# Nanobody design against a Betaproteobacteria phage tail protein

Target, a phage tail protein from Betaproteobacteria: MSEPITLEKPIARGEQTIPAITLRKPDAGALRGIVLSDLLRMEAGAVADLLPRITEPPLLPHEVARMDAADLMACAVEISNFLLPRSLKPAG

Starting nanobody, numbered sequentially along the chain: DVQLQESGGGLVQAGGSLRLSCAASGSISDFYLMGWWRQAPGKEREFVARIFPAGPTELADSVKGRFTISIDSAENTLALQMNRLKPEDTAVYYCFAYSDSEYWGQGTQVTVSS

Predicted complex (target, then binder):
């Protein structure tokens, strides 16, 4: 799981609000159908396709589609970190 | 294929500044990640800074507020601006880039005298 990401734009779910999410490291099943190089390039569509599969609480595709751009970027950075080789990760 | 060459190292007094450059033989836009690591004598290589070409940057706590990492797309170079240098910053600084493989430069020496 990532460190919690506090959302610039909390996600509304009826009367409930989701102010923060965490991301889990995707396994091969979660990555099914997604081009890995697109994730490493932070391609917004690829990131958005992955997020419902790895967020806690799980986000719906519609909710991801309405995310603030800065929140999507923060997620993209975390996803890239999951995919990086160990040698390139700080202290680990 | 890709070769990285650092430049700009040298000797500087504490409190001074240096700007390191890293020239890449391939297009910088093809990398997923670039950055700098350093190694002082007798110590393990340590992370300094990295930049995702899509925009975000990260710096080690020990250099935050003093170092800035940037990409010059027109010159196809990665830069590390180092301000308010301390003797503890003395090390060999290595440029790295990641795409289909990990690419590392040969290193450039930075020496900060007290």
């Amino acid at each position: 799981m990532s460190e919690p990401i506090t959302l610039e734009k909390p996600i509304a779910r009826g009367e409930q609000t989701i102010p923060a999410i965490t991301l889990r490291k995707p396994d091969a099943g979660a990555l099914r159908g997604i081009v890995l190089s697109d994730l490493l390039r932070m391609e917004a569509g690829a990131v958005a396709d992955l997020l419902p599969r790895i967020t806690e609480p799980p986000l719906l595709p519609h909710e991801v589609a309405r995310m603030d751009a800065a929140d999507l970027m923060a997620c993209a950075v975390e996803i890239s970190n999951f995919l990086l080789p160990r040698s390139l990760k700080p202290a680990g | 294929d890709v070769q990285l060459q650092e430049s700009g190292g040298g000797l500087v007094q504490a409190g001074g500044s240096l700007r390191l450059s890293c020239a890449a033989s391939g297009s910088i836009s093809d990398f997923y990640l670039m950055g700098w690591w350093r190694q002082a004598p007798g110590k393990e290589r340590e992370f300094v800074a990295r930049i995702f070409p899509a925009g975000p940057t990260e710096l080690a706590d020990s250099v935050k507020g003093r170092f800035t990492i940037s990409i010059d797309s027109a010159e196809n170079t990665l830069a590390l601006q180092m301000n308010r240098l301390k003797p503890e910053d003395t090390a060999v600084y290595y440029c790295f880039a990641y795409s289909d493989s990990e690419y590392w430069g040969q290193g450039t020496q930075v020496t900060v005298s007290s």

Every structure and binding outcome here comes from computation, not measurement.

## Trial 1

Y32L + F96Y + Y98M ranks far lower than the starting design, which is the first baseline. There, the binder's Tyr32 in CDR1 rests against the target's helical Ser37, Leu40 and Arg41. In CDR3, Phe96 touches target Leu88, and Tyr98 covers target Leu84, Pro85 and Leu88. The variant has no reliable pose. Losing two broad rings may be costly, but the swaps cannot be judged separately.

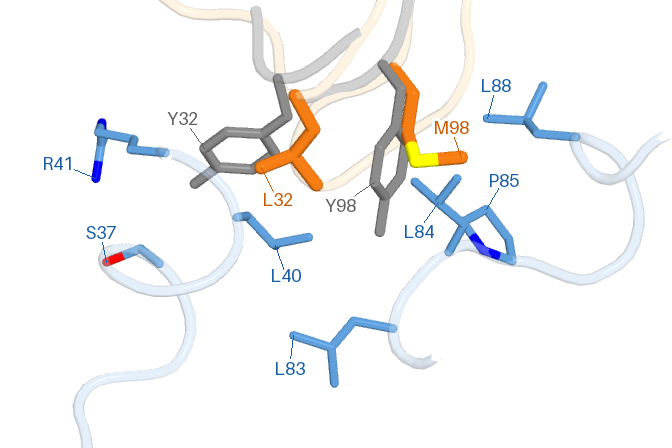
Y98M and Y32L laid onto the earlier pose near target Leu40, Arg41, Leu84 and Leu88, with old side chains gray, new ones orange and target residues blue. In every panel, a dashed line is a polar contact in that particular model; the description keeps to bonds found in a majority of the models.

## Trial 2

D30R + L33V is predicted to be tolerated, without improving on the baseline. Both swaps are in CDR1. Valine keeps Leu33's contact with target Leu84, so a shorter hydrophobic side chain seems sufficient. Binder Asp30 has no steady partner and Arg30 only grazes target Arg41, which may be why reversing the charge matters little.

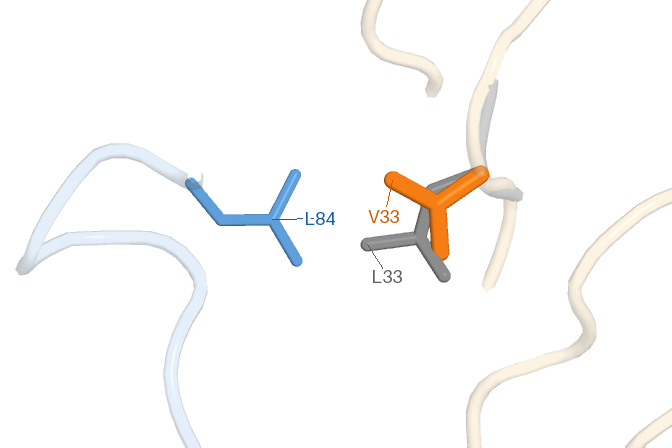
L33V beside target Leu84.

## Trial 3

F52Y + E58R + Y98F ranks level with the baseline and is not kept. In CDR2, Phe52 lies against target Met42, Val77 and Ser80. Tyrosine gives up Val77 but adds a hydrogen bond to Ser80. Binder Glu58 only brushes Val77, whereas Arg58 reaches target Pro90, and the backbone of binder Asp30 gains a hydrogen bond to target Arg41. Phe98 keeps Tyr98's contacts, suggesting that the ring does the packing.

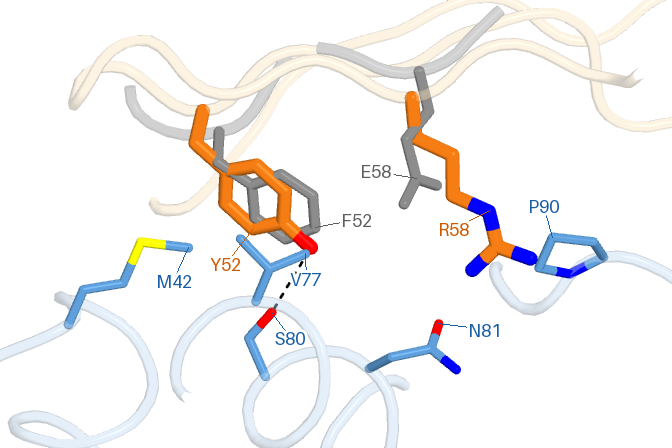
F52Y and E58R with target Met42, Val77, Ser80, Asn81 and Pro90.

## Trial 4

Y32F + F52L + Y98M is predicted to be severely damaging. Binder position 32 loses its hydroxyl beside target Ser37 and Arg41, while positions 52 and 98 lose the rings that cover target Met42 and Leu84, respectively. No dependable complex emerges. All the replacements are hydrophobic, so hydrophobicity alone appears insufficient.

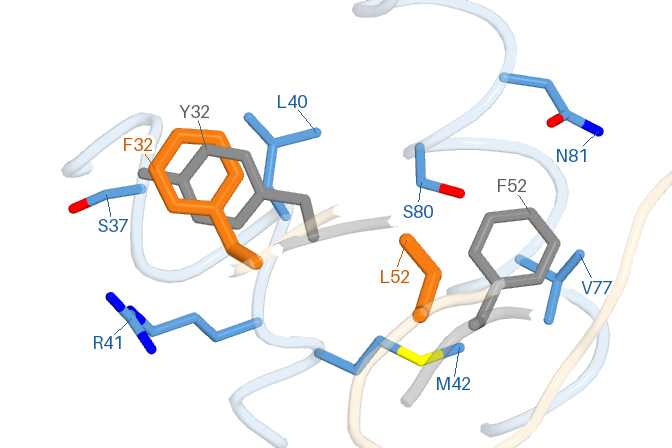
Y32F and F52L near target Ser37, Leu40, Arg41, Met42, Val77 and Ser80.

## Trial 5

R50W + F96W is expected to reduce affinity sharply. The baseline's Arg50, in CDR2, hydrogen bonds to target Asn81 and leans on Pro90, while binder Phe96 meets target Leu88. The tryptophan variant cannot be placed confidently. A rigid indole is a poor substitute for arginine's flexible polar reach, and added bulk could crowd either site.

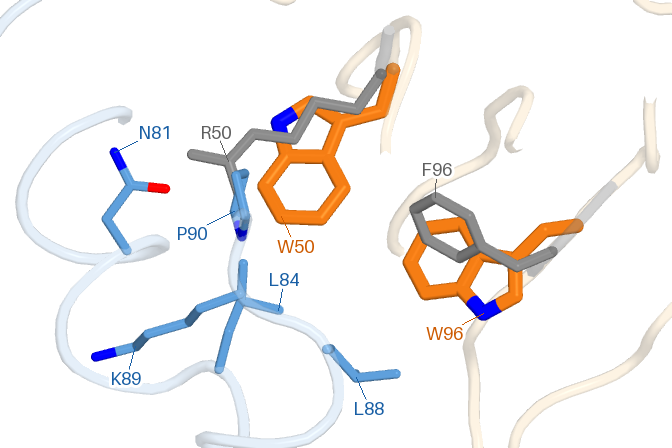
R50W and F96W near target Asn81, Leu84, Leu88 and Pro90.

## Trial 6

With F52R + F96M + Y98I, the nanobody is predicted to bind much worse. Arginine brings a charge to the largely nonpolar site by target Met42 and Val77, and CDR3 loses both rings facing target Leu88. Either change could hurt, but the pose is too uncertain to tell.

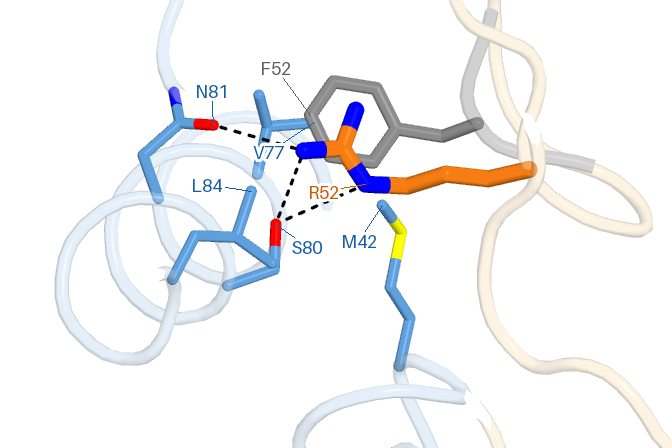
F52R near target Met42, Val77 and Ser80.

## Trial 7

P53A + Y98F + S99T ranks higher and becomes the baseline. Binder Phe98 holds on to target Leu84, Pro85 and Leu88 and also reaches Leu40, a nonpolar setting that suits a bare ring. Meanwhile, binder Glu102 loses its contact with target Pro85.

Positions 53 (CDR2) and 99 (CDR3) have no steady target contact before or after, but could affect loop shape. Y98F brought no net gain with its partners in trial 3, so it cannot simply take the credit.

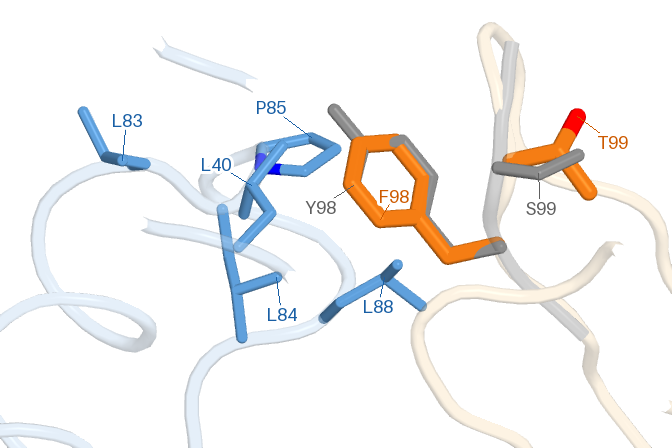
Y98F and S99T with target Leu40, Leu84, Pro85 and Leu88.

## Trial 8

S29D + Y32W + E58D ranks far below the new baseline. Binder Trp32 meets the same target Ser37, Leu40 and Arg41 as tyrosine. Asp29 loses serine's faint touch on Arg41, and Asp58 skims target Val77 as glutamate did. These small differences do not explain such a large drop.

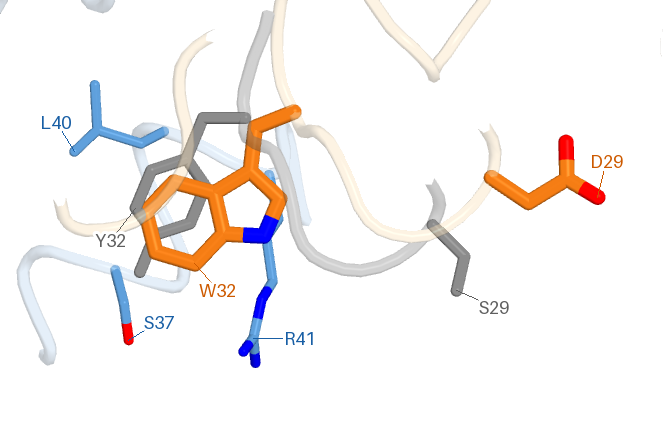
Y32W and S29D by target Ser37, Leu40 and Arg41.

## Trial 9

Y32D + R50Q + A54Y is predicted to be very damaging. Aspartate removes the binder's ring from target Leu40, glutamine shortens the side chain that reaches target Asn81, and tyrosine adds bulk where CDR2's little Ala54 touches target Met42. Each is a plausible problem, and there is no trustworthy pose to distinguish them.

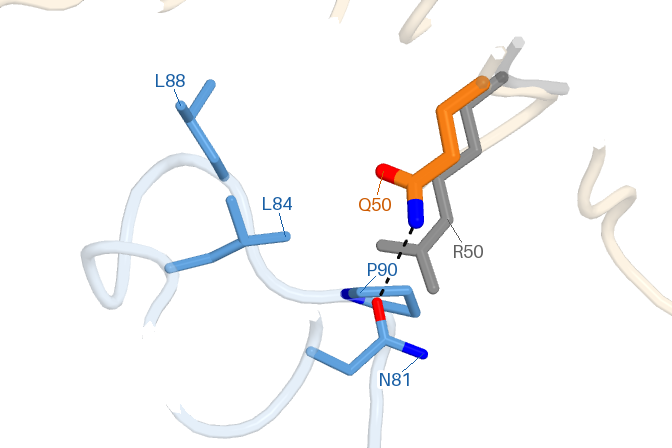
R50Q near target Asn81, Leu84, Leu88 and Pro90.

## Trial 10

For Y32F + R50M + F96Y, predicted binding is much worse, and the docking is unresolved. The swaps look conservative in shape, but each alters polarity. Binder Met50 cannot reproduce arginine's hydrogen bond to target Asn81, Phe32 lacks a hydroxyl near target Ser37 and Arg41, and Tyr96 adds one by the nonpolar target Leu88.

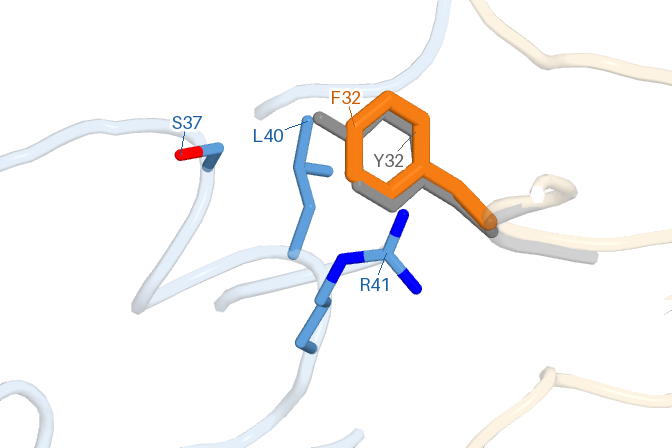
Y32F beside target Ser37, Leu40 and Arg41.

## Trial 11

L33V + P56V leaves the ranking essentially unchanged, and the baseline stays. Binder Val33 again keeps target Leu84. In CDR2, Pro56 touches target Met42, Met73 and Val77, while valine retains only Met73. That reduced packing carries no apparent net cost, suggesting some latitude for a compact hydrophobic residue here.

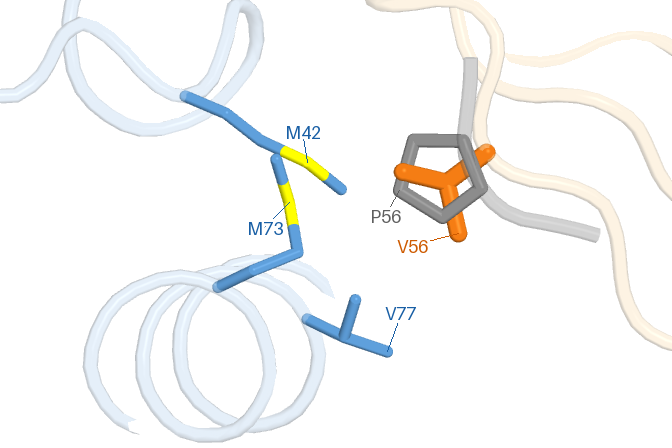
P56V with target Met42, Met73 and Val77.

## Trial 12

F31D + Y32F + R50G is expected to reduce affinity greatly, and yields no credible pose. Binder Phe31, in CDR1, only grazes target Arg41, and any attraction aspartate might offer there fails to rescue the combination. Glycine removes the side chain that bonds to target Asn81 and may loosen CDR2. Y32F again appears in a large drop, though never on its own.

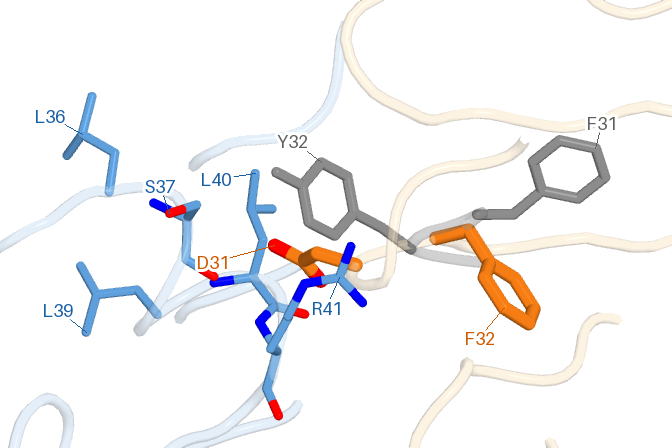
Y32F and F31D laid onto the earlier pose near target Ser37, Leu40 and Arg41.

## Trial 13

E58T + F98Y is predicted to be advantageous, and both swaps enter the baseline. The restored Tyr98 keeps target Leu84, Pro85 and Leu88 but gives up Leu40. Binder Thr58 loses glutamate's marginal touch on target Val77, and binder Phe52 also parts from Val77.

These lost contacts do not explain the gain. Removing the charge at 58 might help, but that swap is not isolated. Phe98's extra reach to Leu40 appears dispensable.

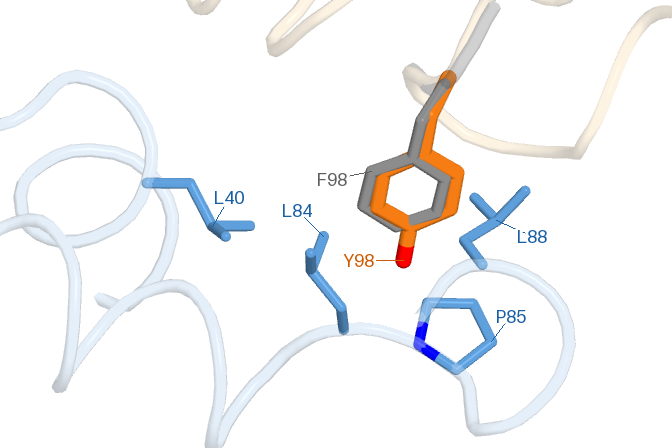
F98Y with target Leu40, Leu84, Pro85 and Leu88.

## Trial 14

F52E + Y98S + T99D ranks much lower than the updated baseline, with no convincing complex. Glutamate replaces the binder ring against target Met42 and Ser80, and serine is too small to cover target Leu84, Pro85 and Leu88 as tyrosine does. Lost hydrophobic packing is a likelier cause than the change at binder position 99, which has no steady target contact.

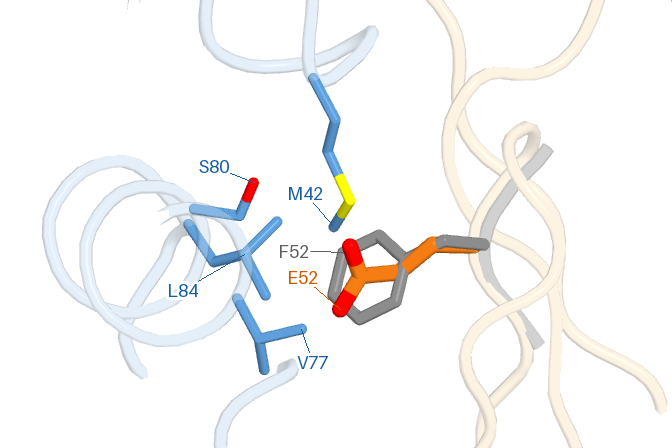
F52E laid onto the earlier pose near target Met42, Val77, Ser80 and Leu84.

## Trial 15

Y32L + Y98H is predicted to bind far worse, and its placement is uncertain. Leucine lacks tyrosine's flat face and hydroxyl for the target's Ser37, Leu40 and Arg41. Histidine keeps a ring at binder position 98, but a smaller, more polar one that may suit target Leu84, Pro85 and Leu88 poorly.

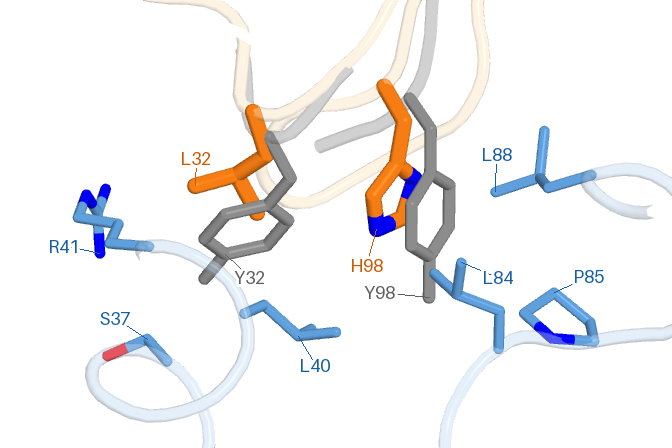
Y32L and Y98H near target Ser37, Leu40, Arg41, Leu84, Pro85 and Leu88.

## Trial 16

A steep fall in affinity is expected from S29Q + Y98I + E102T, which has no reliable pose. In this baseline, binder Ser29 hydrogen bonds to target Arg41 through its backbone, something glutamine could in principle retain. CDR3's Glu102 hydrogen bonds to target Ser87 and touches Leu88, and threonine may be too short for that. Isoleucine also removes the neighboring ring at binder position 98.

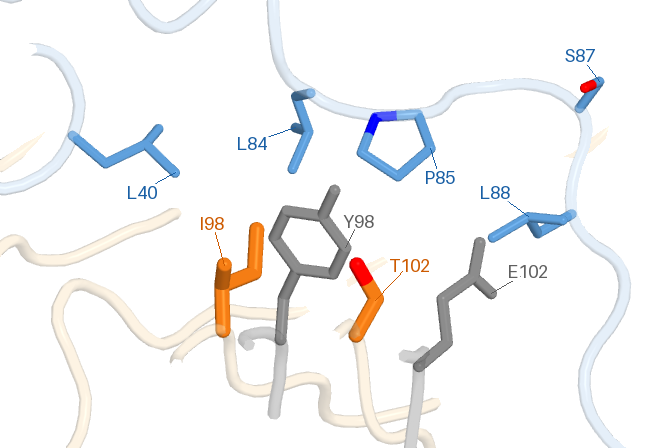
Y98I and E102T near target Leu84, Pro85, Ser87 and Leu88.

## Trial 17

D30R + R50K + F96L is expected to enhance affinity and becomes the baseline. Binder Lys50 preserves the hydrogen bond to target Asn81. Like arginine, and unlike the other replacements tried, it is a long, flexible, positively charged donor. Leu96 still meets target Leu88, so an aromatic ring appears unnecessary there. Arg30, like aspartate before it, only brushes target Arg41.

Elsewhere, binder Phe52 gains target Leu84, while framework Trp104 loses target Leu88. Smaller side chains at 50 and 96 may let the surfaces settle differently, though no single swap can be credited.

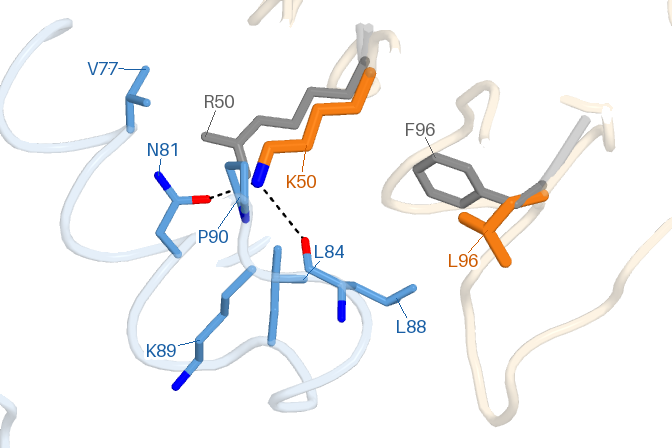
R50K and F96L near target Asn81, Leu84, Leu88 and Pro90.

## Trial 18

L33F + P56L ranks far lower, and no clear binding arrangement emerges. Both swaps enlarge binder side chains, one against target Leu84 and the other against target Met42, Met73 and Val77. Since valines were tolerated at both positions in trial 11, crowding at one or both sites is a reasonable inference.

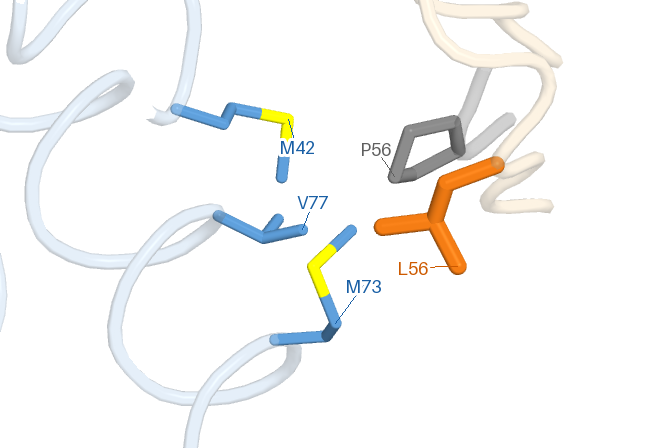
P56L near target Met42, Met73 and Val77.

## Trial 19

Y32M + F52Q is predicted to be highly damaging, leaving the pose unresolved. Flexible chains replace binder Tyr32 against target Ser37, Leu40 and Arg41, and binder Phe52 against target Met42, Ser80 and Leu84. Both sites probably benefit from a rigid ring, and glutamine also brings polarity to a mostly hydrophobic spot.

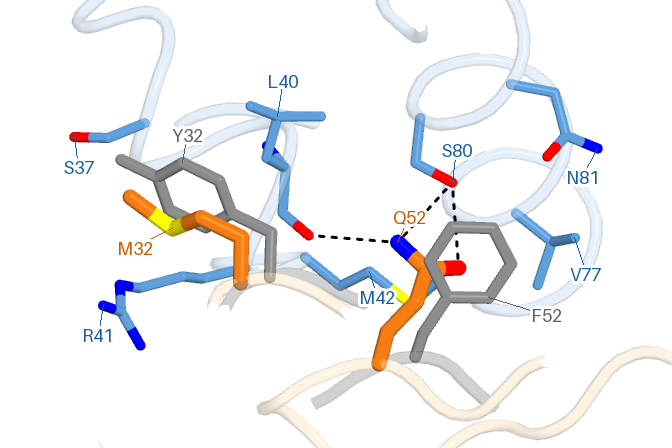
F52Q and Y32M near target Ser37, Leu40, Arg41, Met42, Val77 and Ser80.

## The best design and what the target wants

The best design is the one from trial 17: DVQLQESGGGLVQAGGSLRLSCAASGSISRFYLMGWWRQAPGKEREFVAKIFAAGPTTLADSVKGRFTISIDSAENTLALQMNRLKPEDTAVYYCLAYTDSEYWGQGTQVTVSS

It carries D30R + R50K + P53A + E58T + F96L + S99T and ranks far higher than the start, with moderate confidence in its predicted interface.

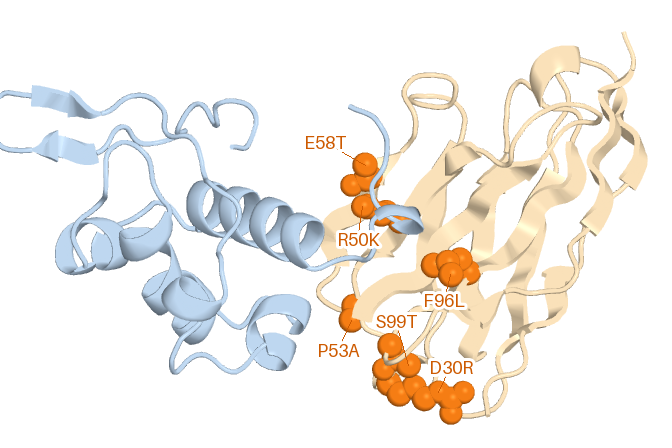
The whole final complex, with the target pale blue, the binder pale orange and side chains that differ from the start as orange spheres.

The predictions favor three aromatic anchors on the binder. Tyr32 covers target Ser37, Leu40 and Arg41, and every variant replacing it ranks far lower, although all carry other swaps too. Position 52 suits phenylalanine or tyrosine against target Met42 and Ser80. Position 98 suits the same pair against target Leu84, Pro85 and Leu88.

Around these, the predictions favor lysine or arginine at binder position 50 to hydrogen bond with target Asn81, and leucine or phenylalanine at 96 against target Leu88. Modest hydrophobic side chains fit at 33 (leucine or valine, on target Leu84) and 56 (proline or valine, by target Met73). The best design also retains Ala54 on target Met42, Glu102 bonded to target Ser87, and framework Trp37 and Phe47 on target Leu88 and Pro90, respectively. Binder Arg30, Ala53, Thr58 and Thr99 arrive with gains that their own contacts do not explain.

The predictions argue against aliphatic, charged or small polar replacements for the anchors, against losing the long positive side chain at 50, and against added bulk at 33, 54, 56 or 96. Because every trial combines swaps, these patterns are firmer than the verdict on any one residue.